The target is a DUF4259 domain-containing protein from Hymenobacter.

Target sequence: MQNPIPPPQYWTAEAAQWAAQQLGLRYHDGMQDWPWEVAETAGLAQYFCLYSQIDGHAAPARRIVVLELILEAASNGALTDAELQAVWPHIKALLDHDAEALATTVEYWCVWQAEEANLDEEAFRLSPFLREWWRTHYPLPPPTAPE

Starting binder sequence: MSLAEKLASESVKEQAREVVEALRKSREPRDPQMAVLYAEDGTRLPARIFRYEDEDYRDEDGNPYYEYAFRFPGGRPGVLYEDEDGEIYFKRRQ

Predicted starting complex, target first:
Amino acid sequence: MQNPIPPPQYWTAEAAQWAAQQLGLRYHDGMQDWPWEVAETAGLAQYFCLYSQIDGHAAPARRIVVLELILEAASNGALTDAELQAVWPHIKALLDHDAEALATTVEYWCVWQAEEANLDEEAFRLSPFLREWWRTHYPLPPPTAPE
Amino acid sequence: MSLAEKLASESVKEQAREVVEALRKSREPRDPQMAVLYAEDGTRLPARIFRYEDEDYRDEDGNPYYEYAFRFPGGRPGVLYEDEDGEIYFKRRQ
Repeated sequence: MQNPIPPPQYWTAEAAQWAAQQLGLRYHDGMQDWPWEVAETAGLAQYFCLYSQIDGHAAPARRIVVLELILEAASNGALTDAELQAVWPHIKALLDHDAEALATTVEYWCVWQAEEANLDEEAFRLSPFLREWWRTHYPLPPPTAPE
Repeated sequence: MSLAEKLASESVKEQAREVVEALRKSREPRDPQMAVLYAEDGTRLPARIFRYEDEDYRDEDGNPYYEYAFRFPGGRPGVLYEDEDGEIYFKRRQ
């Protein structure tokens, strides 16, 4: 049975400030998309570790923003394709455990508006993996008709 | 029509302007905001919306002039920016 798409959940400024403090990352109110601005591939292990320390029931927004750090760090081009393939199962494990809380972020990273033929130009490196995961959990978001 | 061409359409820019007008009066600016815009062909275009302080401009009372950016998902599809005159521009990200 396929679950309905959960209500939207986003990270908050508080969650980003908290994560910045935990990881020793810069933060100021003028930053636009904080995870995109600060995530580094070298930090992946630290981000996974921090994620595991967060109580997802008490602080779901904190898990969401740390997932954003993970996705940015894995997708920014520093990993080879083989390294990305090796990291994916660890990301998938987080998604499997926290599917409801993380669904909004995964939907965004799937880039459903991009045509399959154009994914390497219009989507994230992780989008094919995330689309596959999404299809096993949720219906496609409307409208997603191909052109 | 490519995703970038859909984002640059006048219909999408007009929707973005309406969202900015609503946000200026109603929300805590520190949290990220989200909106769904629609291309002319019905394509759903989710955006994350950020307010930022314009470095160069202030209003008549000396307060910061805030602008909004709409970040769309994907590698480099681009951003819609509002400038100080209220015009919405599409800019491809590098």

All the structures and binding outcomes here are computed, and none has been measured.

## Candidate 1

Do the binder swaps P32->Y, P46->Q and G74->W diminish binding? Prediction: yes, greatly.

The binder's loop proline P32 rests against target W11 and T12. Tyrosine keeps only W11, and neighbouring D31 also stops packing on T12, so the larger ring may disturb the loop's fit. Binder Q46 gains a hydrogen bond to target E107 and W74 reaches target Q113 and E122, but the starting design remains the current lead.

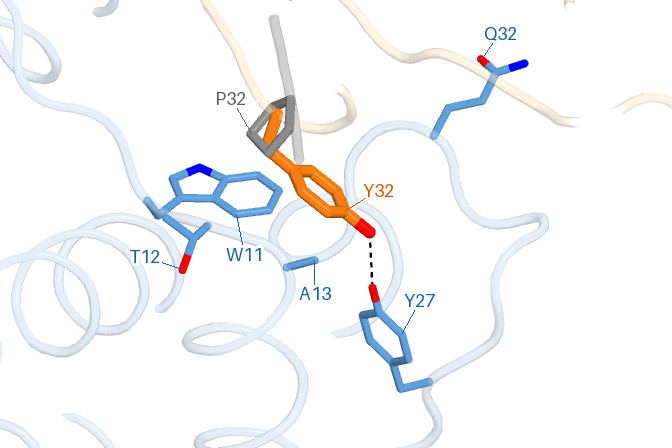
P32->Y, with the old side chain gray, the new one orange, and target residues including W11 and T12 blue. Each close-up shows one of several predicted models, with close polar atoms joined by dashes; a bond that most other predictions lack is treated as absent in the text.

## Candidate 2

After D31->N and D41->F, does binding go down? Prediction: yes, a long way.

Binder D31 lies against target T12 and hydrogen-bonds to the backbone of A13, while binder D41 has no lasting contact. The variant cannot be placed reliably on the target. Neutral asparagine may be a poorer partner for that backbone, though either swap could be responsible.

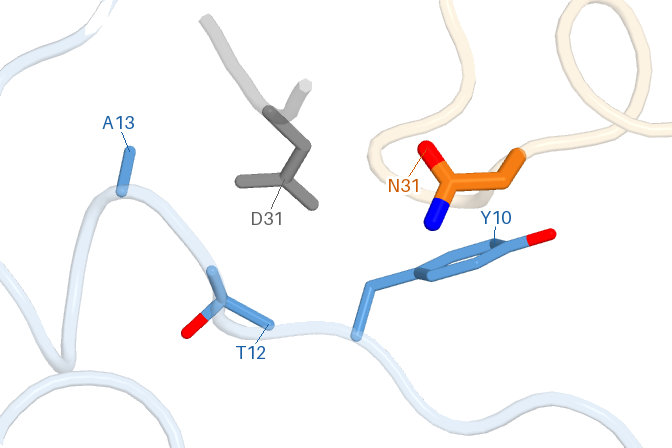
D31->N laid onto the earlier design's pose, beside target Y10, T12 and A13.

## Candidate 3

How do T43->K and P77->V alter recognition of the target? Prediction: recognition improves.

Binder T43 touches target Q113, whereas neither K43 nor either residue at 77 holds a steady contact. Nearby, binder R44 gains target I5 and a backbone hydrogen bond with Q113, and P46 settles against target E107, while L3 and P73 each lose a contact. The strand may sit better, but the cause is unclear. Both swaps enter the current lead.

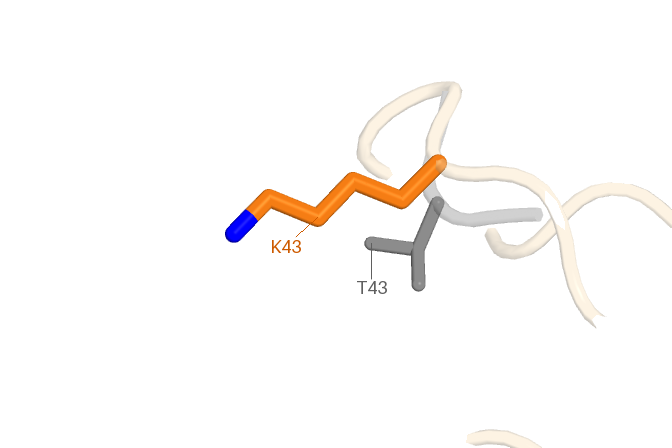
T43->K, with the old binder laid onto the new pose and no target residue close enough to draw.

## Candidate 4

Can Q33->I, L45->E and F72->L be regarded as beneficial? Prediction: no, they are highly detrimental.

In the current lead, binder Q33 grazes target Y10, L45 lies against target Q113, and F72 makes a backbone hydrogen bond with target Y108. No convincing pose emerges after the swaps. Glutamate brings negative charge to an already acidic stretch of the target, which is one possible cause.

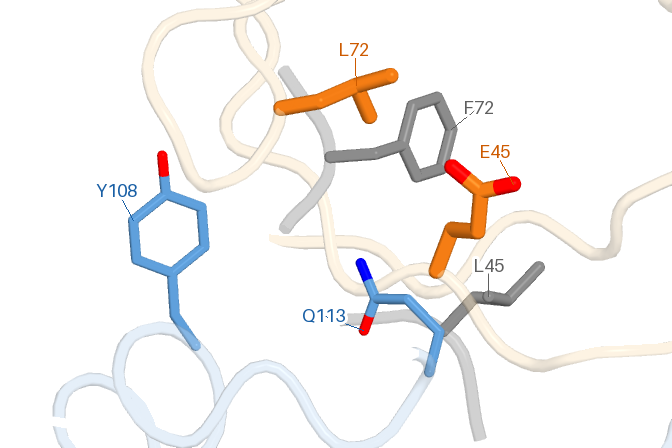
F72->L and L45->E, with target Y108 and Q113.

## Candidate 5

True or false: P32->H, R48->W and F72->W would favor binding. Prediction: false, they would strongly disfavor it.

Binder P32 nestles against target Y10, W11 and T12. Binder R48 packs and hydrogen-bonds with target Y10 and Y108 and forms a salt bridge to D33, which uncharged tryptophan cannot do. With these replaced and F72 enlarged too, the binder's position becomes uncertain, perhaps from both crowding and lost charge.

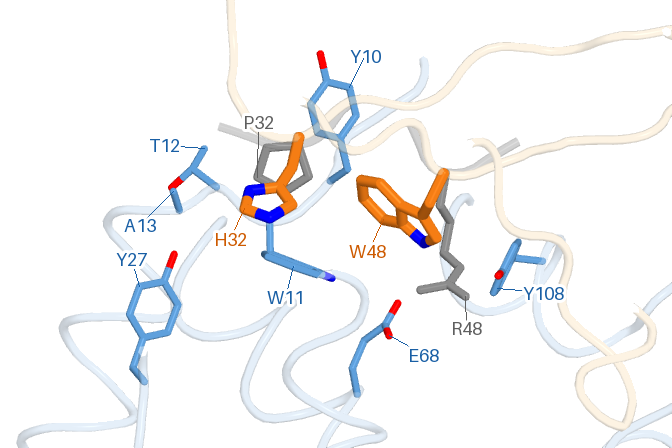
R48->W and P32->H, with target residues including Y10, W11, T12, E68 and Y108.

## Candidate 6

Would R44->E and F50->I be expected to raise or lower binding? Prediction: lower it, by a lot.

Binder R44 pairs with target E107 and lies along I5, P142 and P143, so glutamate would turn attraction into repulsion. Isoleucine removes the flat ring that binder F50 lays against target W11, Q32 and D33. Either change could explain why the variant has no dependable pose.

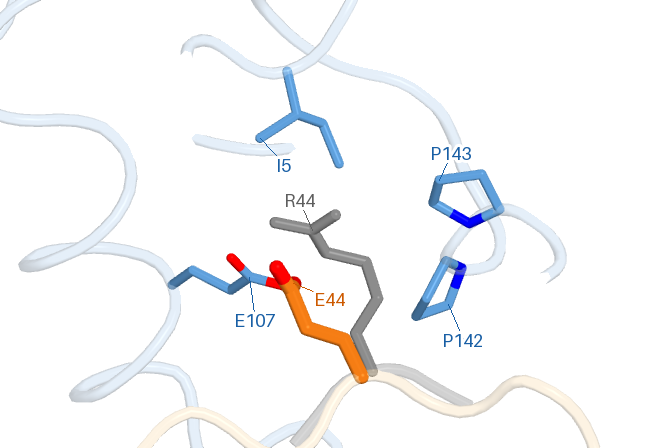
R44->E laid onto the earlier design's pose, with target I5, E107, P142 and P143.

## Candidate 7

Is binding diminished with P46->M, I49->V and G78->E? Prediction: no, it is enhanced.

Binder M46 meets the same target residues as the proline, E107 and Y108, and its long, flexible side chain may fit them better. Positions 49 and 78 stay out of contact. Elsewhere, binder K43 gains a salt bridge to target E115 and M34 reaches target Y108, while packing on target I5, P8 and D29 is lost. No swap can claim the gain alone, and all three join the current lead.

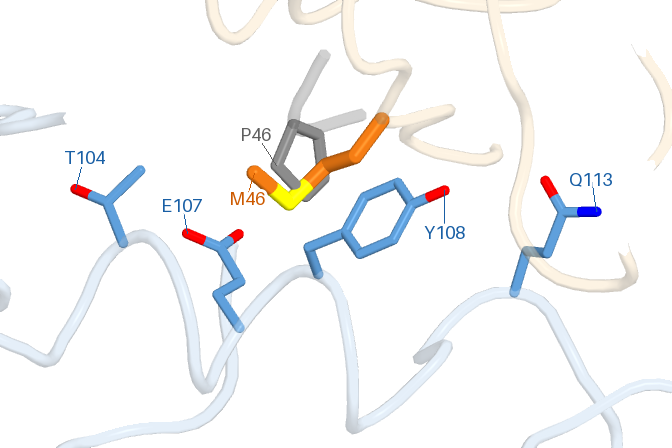
P46->M, with target T104, E107, Y108 and Q113.

## Candidate 8

Does binding drop after Y38->L and R93->N? Prediction: no, it stays about level.

Binder Y38 leans on T144 and A145 in the target's tail, and R93 only brushes target Q32. Neither shorter replacement keeps a steady contact, which suggests that these contacts matter little. The current lead stays.

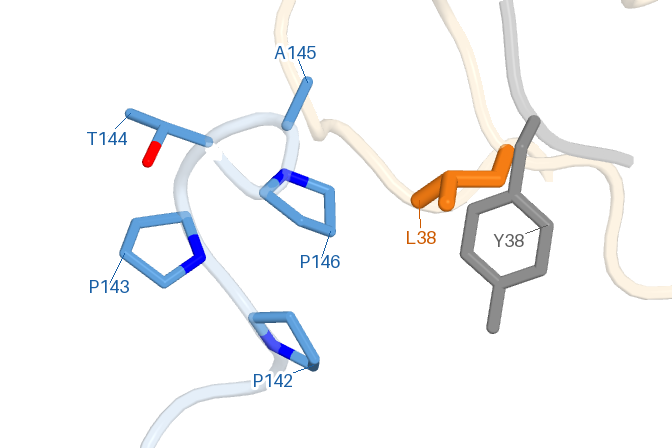
Y38->L beside the target's tail, P142 through P146.

## Candidate 9

What do Y52->A and G74->M do to recognition? Prediction: it is essentially unchanged.

Alanine at binder position 52 still touches target Q32, so the tyrosine ring seems dispensable. Methionine at 74 packs against target E122, A123 and F124, a loop the glycine hardly reaches. The extra contact brings no net gain, and neither swap is kept.

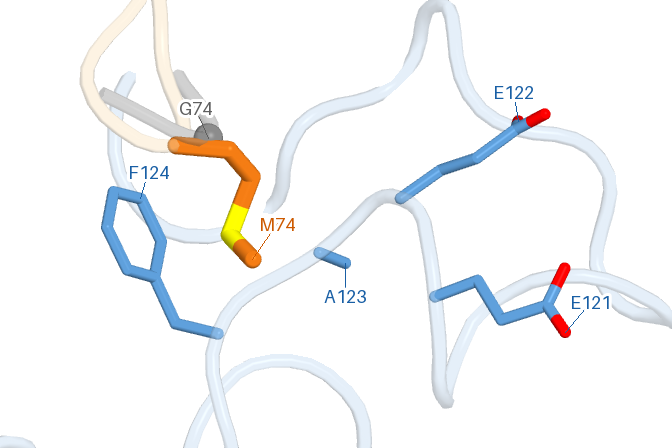
G74->M beside target E121, E122, A123 and F124.

## Candidate 10

Do R30->I and F72->Y help the binder engage the target? Prediction: no, they make little difference.

Isoleucine gives up binder R30's salt bridge to target D29, and tyrosine at 72 skims target Y108 just as phenylalanine does. Binder L3 and K6 gain hydrogen bonds, while D41 comes near the like-charged target E115. The salt bridge may be expendable, or these shifts may offset its loss. The current lead is unchanged.

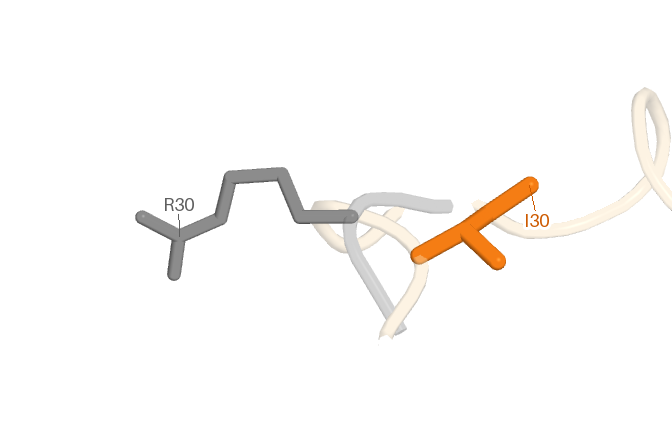
R30->I, with the old binder laid onto the new pose and no target residue near enough to draw.

## Candidate 11

True or false: P32->M, L45->A and R48->W would favor binding. Prediction: false, they would weaken it sharply.

Binder W48 keeps target Y10 and Y108 and adds T104 and T105, but forfeits arginine's salt bridges to target D33, E68 and E72. Binder M32 loses target T12, as tyrosine did, while A45 still touches target Q113. Added packing seems a poor substitute for charge in this acidic patch, although the other swaps may share the cost.

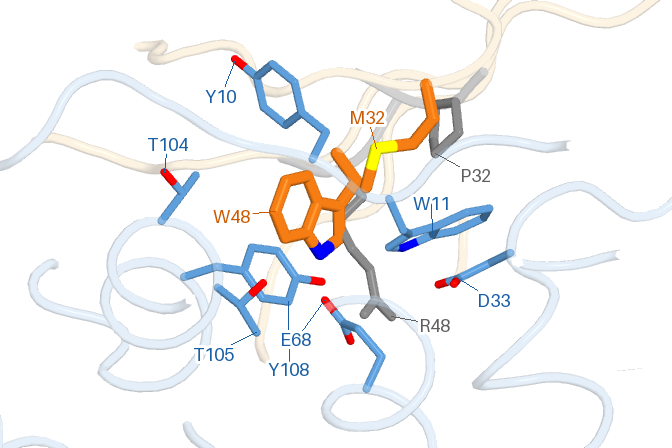
R48->W and P32->M, with target residues including Y10, W11, D33, E68 and Y108.

## Candidate 12

Should M46->P and F50->Y raise or lower binding? Prediction: lower it, steeply.

Binder M46 covers target E107 and Y108, and F50 sits against target Q32 and D33. The variant has no trustworthy pose. Earlier leads hold their pose with proline at 46, so tyrosine's added hydroxyl may be the trouble, though proline could also suit this version of the binder less well.

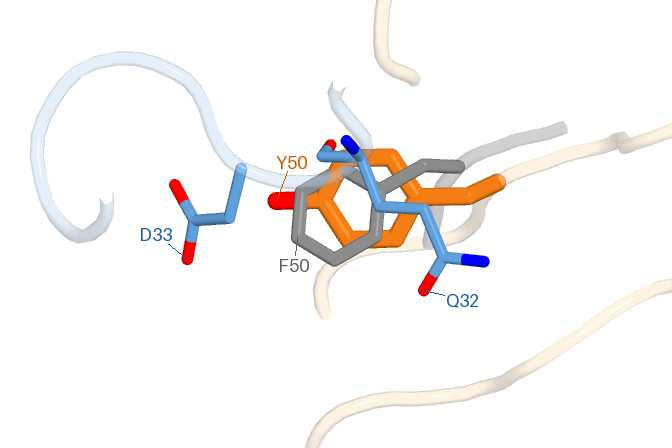
F50->Y beside target Q32 and D33.

## Candidate 13

Do Q33->A and Y52->V diminish binding? Prediction: no, they enhance it.

Binder A33 has the same glancing contact with target Y10 as the glutamine, and V52 gives up tyrosine's contact with target Q32. The contacts do not explain the gain. Valine generally suits a β-strand, so it might help the binder hold its shape. Both swaps carry into the current lead.

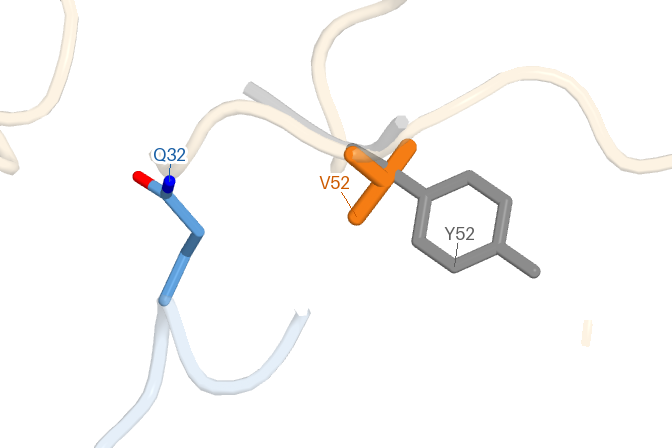
Y52->V near target Q32.

## Candidate 14

With R71->N and P73->L, does binding fall? Prediction: yes, it falls.

Binder R71 forms a salt bridge with target D33 and rests on W36. Asparagine keeps the backbone hydrogen bond with target Y108, but loses W36 and offers D33 only a hydrogen bond. Leucine at binder position 73 trades packing on target Y108 for E122 and A123. Both the weaker charge pairing and the lost aromatic contacts could contribute.

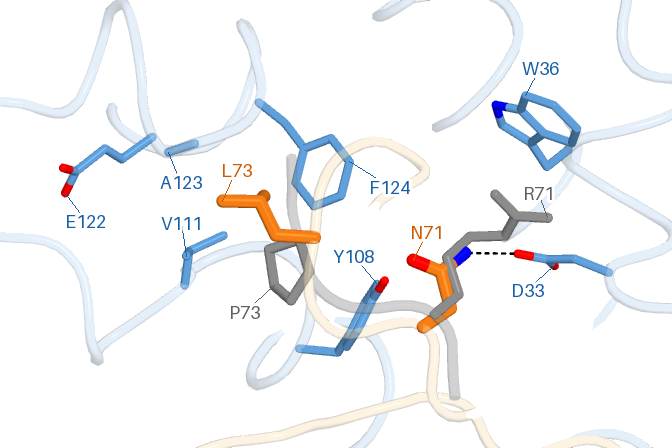
P73->L and R71->N, with target residues including D33, W36, Y108, V111 and F124.

## Candidate 15

How do M34->L and R44->K affect recognition? Prediction: recognition worsens.

Binder L34 retains methionine's contacts with target Y10, T104 and Y108. Binder K44 keeps the salt bridge to target E107 and exchanges packing on P141 for a backbone hydrogen bond with P143, while L45 slips off target Q113. With so much preserved, side-chain shape may matter here as well as charge and hydrophobicity.

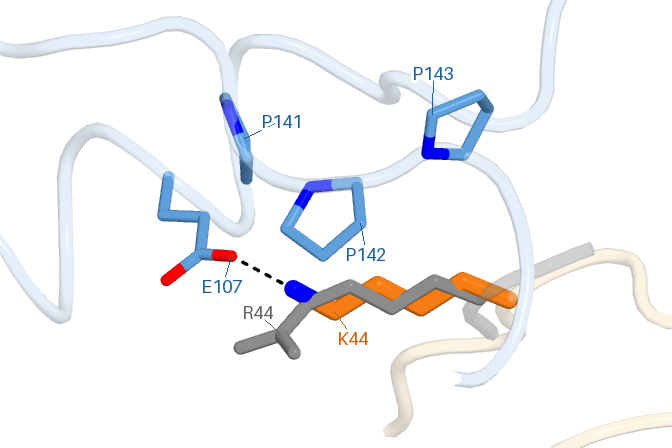
R44->K, with target E107, P141, P142 and P143.

## Candidate 16

Are R30->Q and M46->A beneficial for engaging the target? Prediction: no, they are very harmful.

Binder R30 only skims the target in the current lead, and glutamine does little there either. Alanine at binder position 46 still touches target Y108 but no longer reaches E107. Since isoleucine at 30 was tolerated, shortening M46 is the likelier cause.

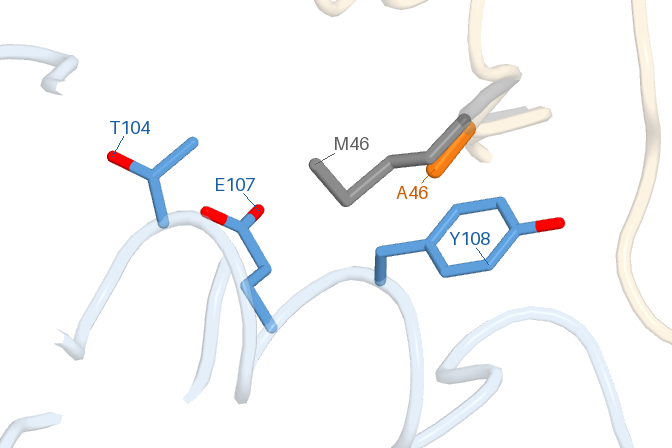
M46->A, with target T104, E107 and Y108.

## What this target wants

The best design overall is candidate 13, which carries Q33->A, T43->K, P46->M, I49->V, Y52->V, P77->V and G78->E. It has a confidently modelled interface and is predicted to bind far better than the starting design.

Final binder sequence: MSLAEKLASESVKEQAREVVEALRKSREPRDPAMAVLYAEDGKRLMARVFRVEDEDYRDEDGNPYYEYAFRFPGGRVEVLYEDEDGEIYFKRRQ

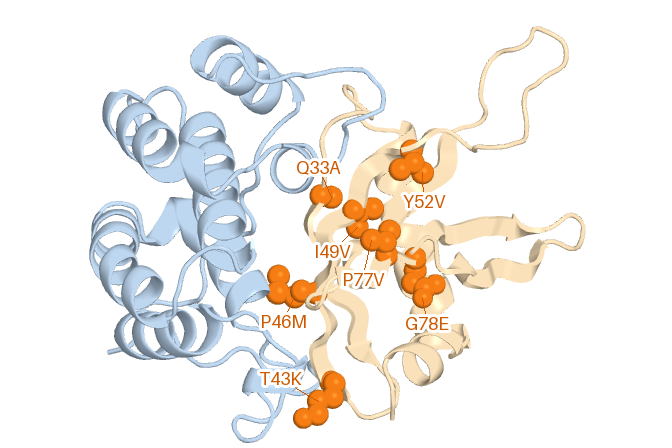
The whole final complex, with the target pale blue, the binder pale orange, and side chains that differ from the start as orange spheres.

The predictions favor positive charges facing the target's acidic residues. Binder R48 meets target D33, E68 and E72, R71 meets D33, R44 meets E107, and K43 meets E115. Arginine is the favored choice at 44, 48 and 71, where it also packs against target rings.

Around those charges, the predictions favor close nonpolar packing, much of it on target Y108. Binder M34, M46 and P73 all touch that ring, while L45 rests on target Q113 and F50 on target Q32 and D33. Binder D31 and P32 fit the target's Y10 to A13 stretch, where aspartate's hydrogen bond and proline's compact shape look worth keeping. Binder positions 30, 38, 52 and 93 appear more forgiving.

Because every candidate combines swaps, the cautions for single positions are inferences. The predictions argue against glutamate at binder position 44 or 45, tryptophan at 48, larger residues at 32, alanine at 46, and replacing F50 or R71. They also give no reason to add bulk just for more contact, especially at the expense of the salt bridges around target D33.